# Exploring a nanobody interface with phosphopantetheine adenylyltransferase

The target is phosphopantetheine adenylyltransferase from Actinomycetes: MIRALFPGSFDPFTIGHLDIAERAAAQVGELVVGVGANPAKNPMFTVEQRVAMASAALAHLGNVRVAALQGATMDAARGLGAALIVKGVRGADDAAHEAVQAAFNLEAGGIDTWWIPTRPALSHVSSSAVRELFRLGKDAHRYVPPAISRFMTDNRGGS

The starting binder is a nanobody (VHH): ELQLVESGGGLVQAGGSLTVSCAASGRSISSFHMGWSRQAPGKERELVAGIYGNFVPKYADTVKGRFTISRDNAKNTLYLQMNSLKPEDTAMYYCAAAELSGNLNNARYWGQGTQVTVSG

The site on the target comprises an alanine-rich helix (A52, M53, S55, A56), the following loop (A59 to N63), a strand (V64 to A67), and A147 and F151 from another helix. At the start, the binder's CDR2 lies against the helices, its CDR3 hydrogen-bonds to the loop and strand, and its CDR1 residue H33 bonds to target S55.

Every structure and outcome described here comes from computational prediction, not from measurement. Residues are numbered sequentially along each chain, without an antibody scheme, and each mutant is compared with the parent sequence, meaning the best design so far.

## Y52→F

What happens when Y52 in the binder's CDR2 loses its hydroxyl?

With Y52→F the modelled interaction gets stronger, and the mutant becomes the parent sequence. Both rings rest on target A52, S55, A56 and A59. This patch is largely nonpolar, so phenylalanine probably gives the same coverage without the cost of partly burying a polar group.

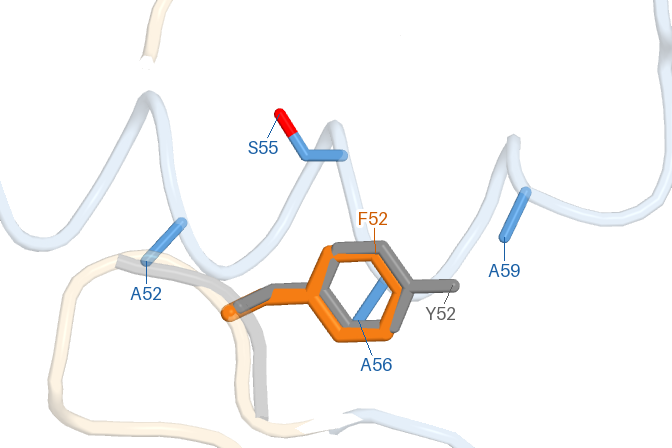
Y52→F, with the old side chain in gray, the new one in orange, and target A52, S55, A56 and A59 in blue. These views use one predicted model apiece and draw its polar contacts as dashes; some don't hold up in repeat predictions, and the text doesn't count them.

## S101→G

Does it matter whether binder residue 101, in CDR3, has a side chain?

S101→G is inferior by the score, so serine stays. Glycine keeps the backbone hydrogen bond to target R65 but loses the contact with target A67, and binder H33 loses its bond to target S55. Less packing and a more flexible loop may both contribute.

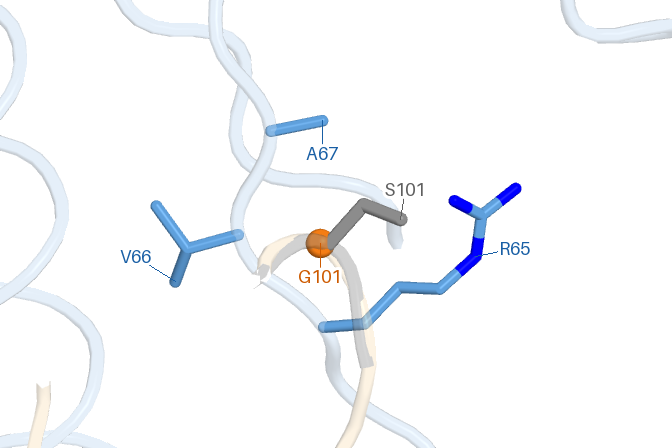
S101→G beside target R65, V66 and A67.

## K58→S

How does a short serine compare with the long, charged K58 of CDR2?

The modelled interface improves with K58→S, which is carried forward. Both residues hydrogen-bond to the backbone of target A56, but serine sits against A56 whereas lysine reaches target A147. Elsewhere, binder N105 gains contact with target G62, and the bond from binder H33 to target S55 disappears. These mixed changes offer no clear explanation.

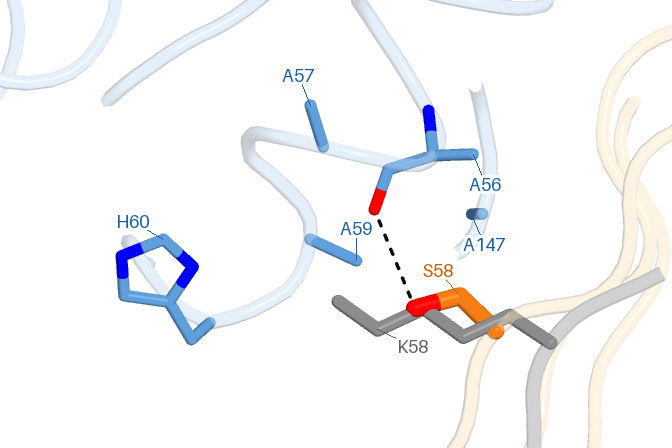
K58→S near target A56, A57, A59, H60 and A147.

## S58→A

What is the effect of removing the new serine's hydroxyl?

S58→A leaves the modelled interaction about as strong as before, and the parent sequence keeps serine. Alanine still touches target A56 but loses the hydrogen bond to its backbone, which suggests that this bond adds little.

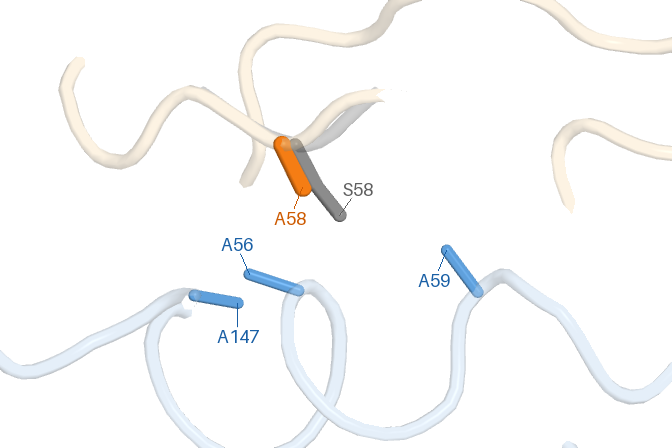
S58→A with target A56, A59 and A147.

## N105→L

What follows when leucine takes the place of the polar N105 in CDR3?

N105→L is superior by the score and joins the parent sequence. Asparagine bonds to the backbone of target A59 and touches G62, while leucine gives up that bond and lies along target H60, L61 and G62. Binder N103 also gains contact with G62, and binder S58 loses its bond and close contact with target A56. Broader coverage of the target loop seems to outweigh the lost bonds.

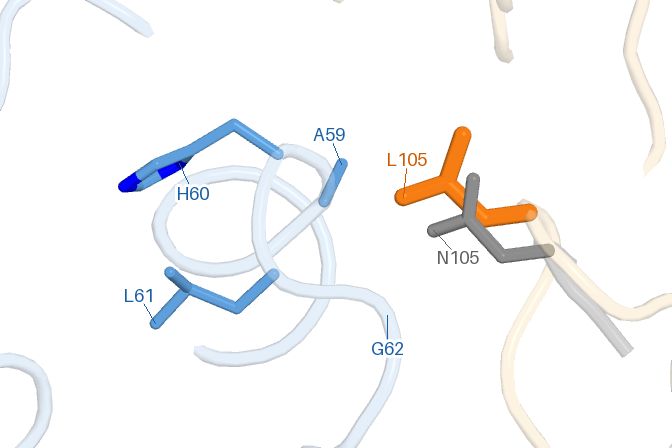
N105→L beside target A59, H60, L61 and G62.

## F52→I and S58→F

How does CDR2 respond to isoleucine at 52 together with phenylalanine at 58?

With F52→I and S58→F the modelled interface deteriorates sharply, and neither is kept. In the parent sequence, F52 covers target A52, S55, A56 and A59, while S58 only grazes target A56 and A147. The mutant cannot be placed reliably on the target, so its contacts are unknown. Losing the flat ring, crowding position 58, or both could be responsible.

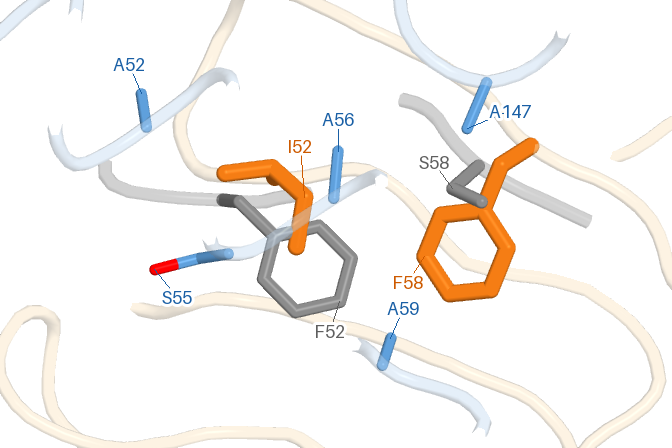
F52→I and S58→F with target A52, S55, A56, A59 and A147.

## S58→A alongside L105

How does alanine at binder position 58 fare now that L105 is present?

S58→A again comes out about level by the score, and serine remains. Either residue makes only marginal contact with target A56 and A147, so the replacement has little to disturb.

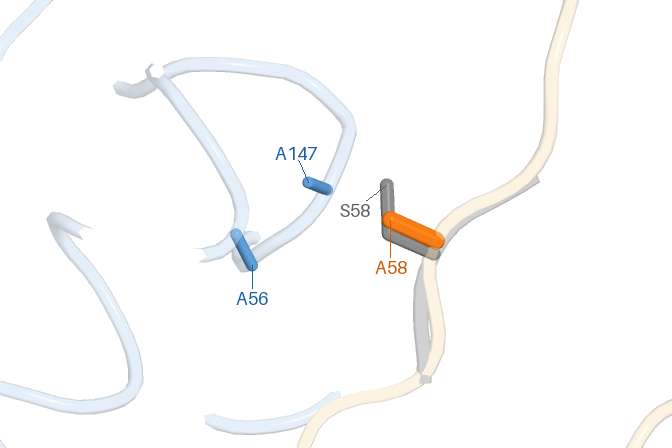
S58→A near target A56 and A147.

## L100→Y

What does a larger, aromatic side chain do at L100 in CDR3?

The modelled interaction gets weaker with L100→Y, so leucine stays. Both residues scarcely reach target V51 and V66, but in the mutant the neighbouring binder residue S101 loses contact with target A67. The ring may unsettle CDR3 while adding no useful contact of its own.

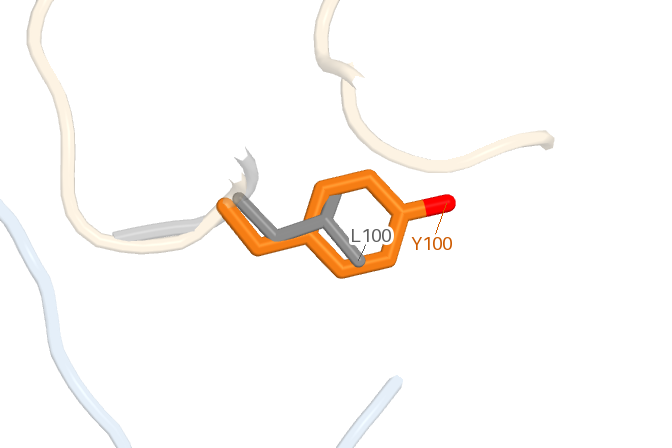
L100→Y, with no target residue close enough to be drawn.

## L105→Y

And what does tyrosine do at binder position 105?

L105→Y leaves the modelled interface about as good as it was, and is not adopted. Of leucine's target partners H60, L61 and G62, tyrosine retains only G62. Broad coverage of the loop is therefore unlikely to be the whole reason for leucine's earlier advantage.

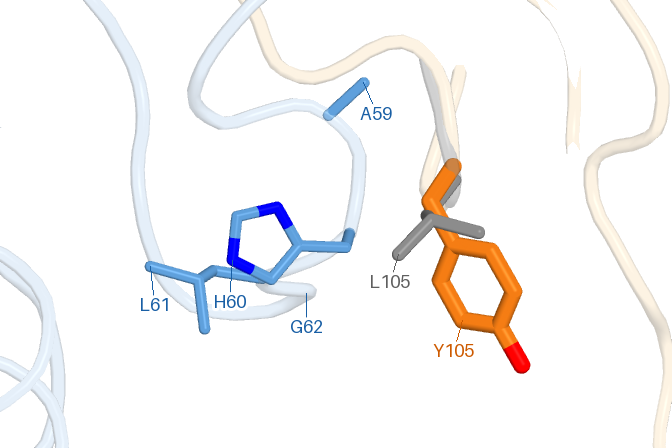
L105→Y next to target A59, H60, L61 and G62.

## S58→K

What if the original lysine returns to binder position 58?

S58→K makes no appreciable difference by the score, and the parent sequence stands. Where serine hardly meets the target, lysine bonds to the backbone of target A56 and lies against A56, A59 and A147. The cost of immobilizing and desolvating lysine may offset these contacts. Serine's earlier advantage apparently depends on the rest of the binder, which then had N105.

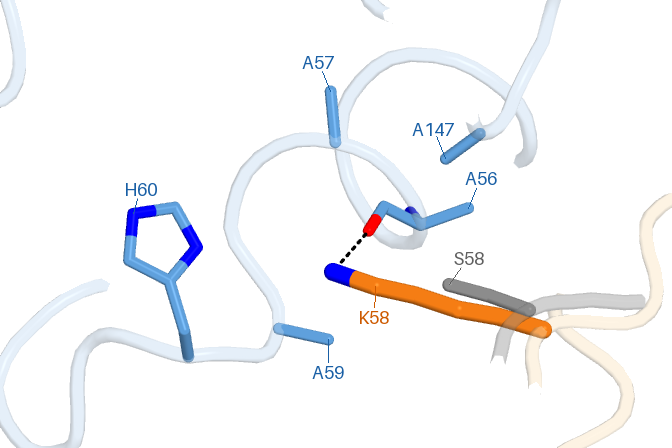
S58→K with target A56, A57, A59, H60 and A147.

## F52→Y and N103→W

What comes of pairing tyrosine at 52 in CDR2 with tryptophan at 103 in CDR3?

The mutant with F52→Y and N103→W is far inferior by the score and is set aside. In the parent sequence, F52 covers the alanine-rich helix, while N103 bonds to the backbone of target L61 and V64 and touches G62. No trustworthy arrangement emerges for the mutant complex. Bulky tryptophan is unlikely to reproduce asparagine's bonds, although this pair cannot show how much each replacement costs.

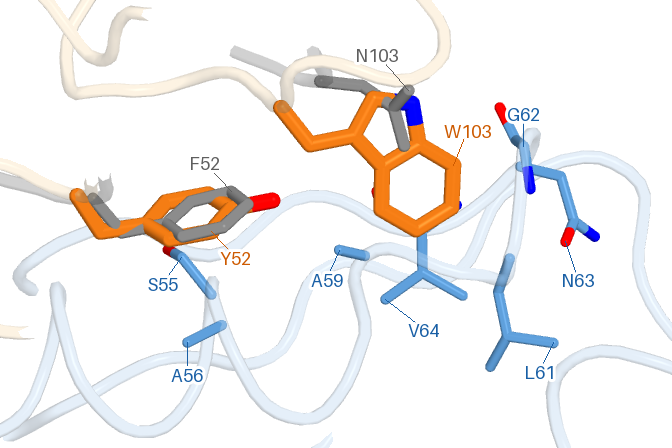
F52→Y and N103→W, laid onto the pose of the parent sequence, with target S55, A56, A59 and L61 to V64.

## H33→Q

How does glutamine compare with H33 in CDR1?

H33→Q makes the modelled interaction weaker, and histidine is retained. Histidine hydrogen-bonds to target S55 in this parent sequence, whereas glutamine merely brushes it. Binder F55 also loses contact with target E48, although binder S58 regains its bond and contact with target A56. The more rigid histidine may position its polar group better.

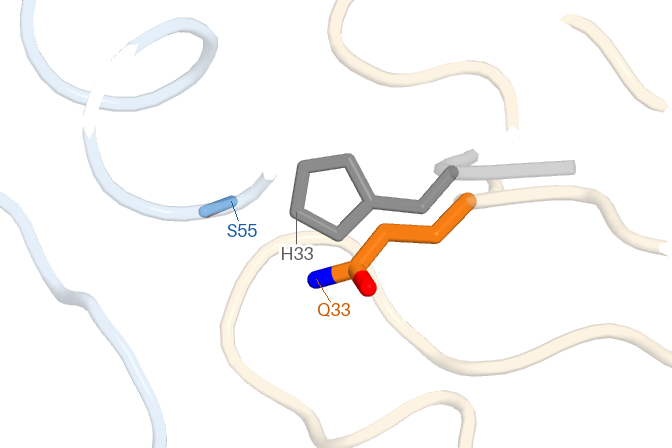
H33→Q beside target S55.

## F52→Y

What does tyrosine at binder position 52 do on its own?

The modelled interface deteriorates with F52→Y, so phenylalanine stays. The ring still covers target A52, S55, A56 and A59, but binder S101 loses target A67, and binder N103 loses its bond to target L61 and its contact with G62. The hydroxyl may shift how the nanobody sits. The loss is smaller than when N103→W accompanies it, implying that tryptophan does additional harm.

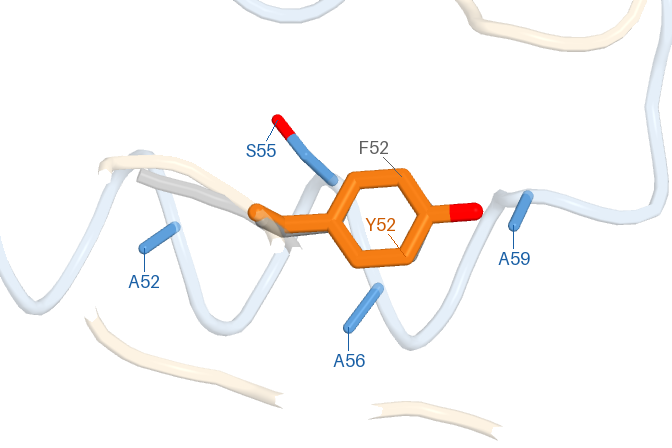
F52→Y against target A52, S55, A56 and A59.

## G102→E

What happens when G102 in CDR3, near target R65, acquires a negative charge?

With G102→E the modelled interaction holds roughly steady, and glycine is kept. Glutamate, like glycine, only skims R65, and no salt bridge appears. Binder L105 gains contact with target A59, while binder S101 and N103 lose their packing against target A67 and G62, respectively. Losing the A67 contact is thus not always costly.

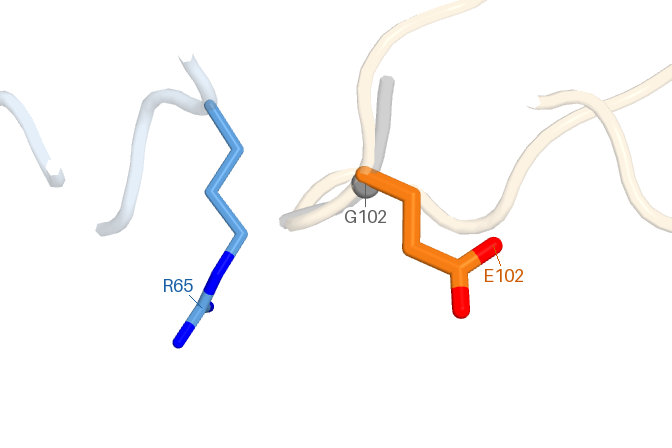
G102→E near target R65.

## F55→V and L105→H

How does the binder fare with valine at 55 in CDR2 and histidine at 105 in CDR3?

Together, F55→V and L105→H make the modelled interaction stronger, and both are kept. Valine retains phenylalanine's contact with target F151 but gives up E48 and A52. Histidine keeps leucine's contact with target G62, drops H60 and L61, and bonds to the backbone of A59.

Elsewhere, binder S58 recovers its bond and contact with target A56, while target G62 loses its packing with binder N103 and its bond to binder N106. Histidine may usefully combine packing with hydrogen bonding, but neither replacement is tested alone, so the gain belongs to the pair.

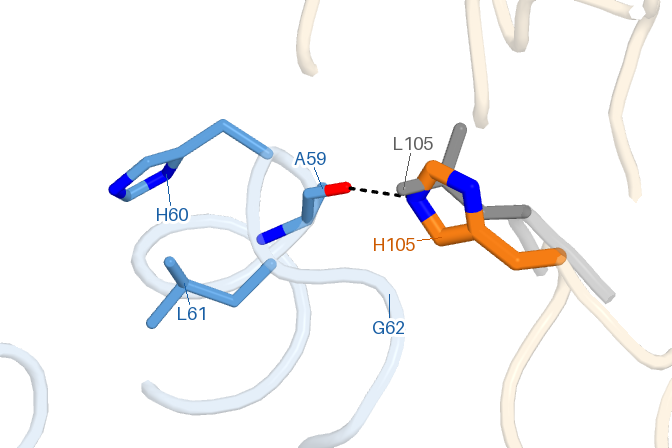
L105→H beside target A59, H60, L61 and G62.

## What does this target want from a binder?

The best design overall carries Y52→F, F55→V, K58→S and N105→H. It is far superior to the start by the score, and its interface is predicted with confidence.

Its sequence is: ELQLVESGGGLVQAGGSLTVSCAASGRSISSFHMGWSRQAPGKERELVAGIFGNVVPSYADTVKGRFTISRDNAKNTLYLQMNSLKPEDTAMYYCAAAELSGNLHNARYWGQGTQVTVSG

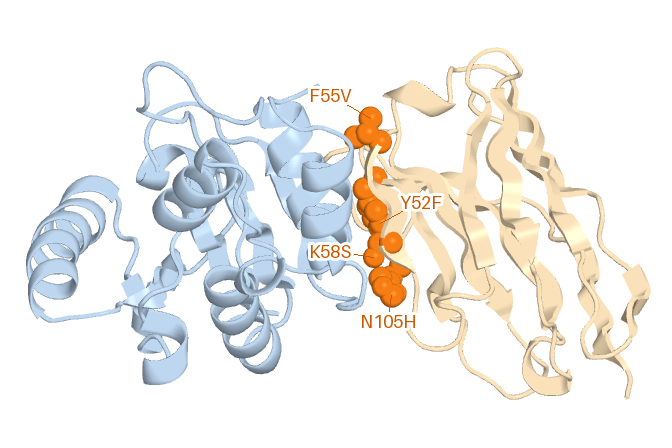
The whole final complex, with the target in pale blue, the binder in pale orange, and side chains that differ from the start as orange spheres.

Against the target's helices, the predictions favor a mostly nonpolar CDR2. Binder F52 covers the alanine-rich patch and outperforms tyrosine in both direct comparisons. Binder V56, which is never varied, contacts target A52, M53, A56, A147 and F151, and binder V55 suffices against F151 when paired with H105. Binder position 58 is more permissive, with serine, alanine and lysine about equal in the presence of L105.

Along the target's loop and strand, the predictions favor a CDR3 that combines backbone hydrogen bonds with close packing. In the final design, binder S101 bonds through its backbone to target R65 and touches A67, binder N103 bonds to the backbone of target G62 and V64, and binder H105 bonds to that of target A59. Leucine also suits position 105, with tyrosine about its equal. In CDR1, histidine is preferred to glutamine at 33, although its bond to target S55 comes and goes.

The predictions argue against tyrosine at binder position 52 or 100, glycine at 101, and especially the pairs F52→I with S58→F and F52→Y with N103→W.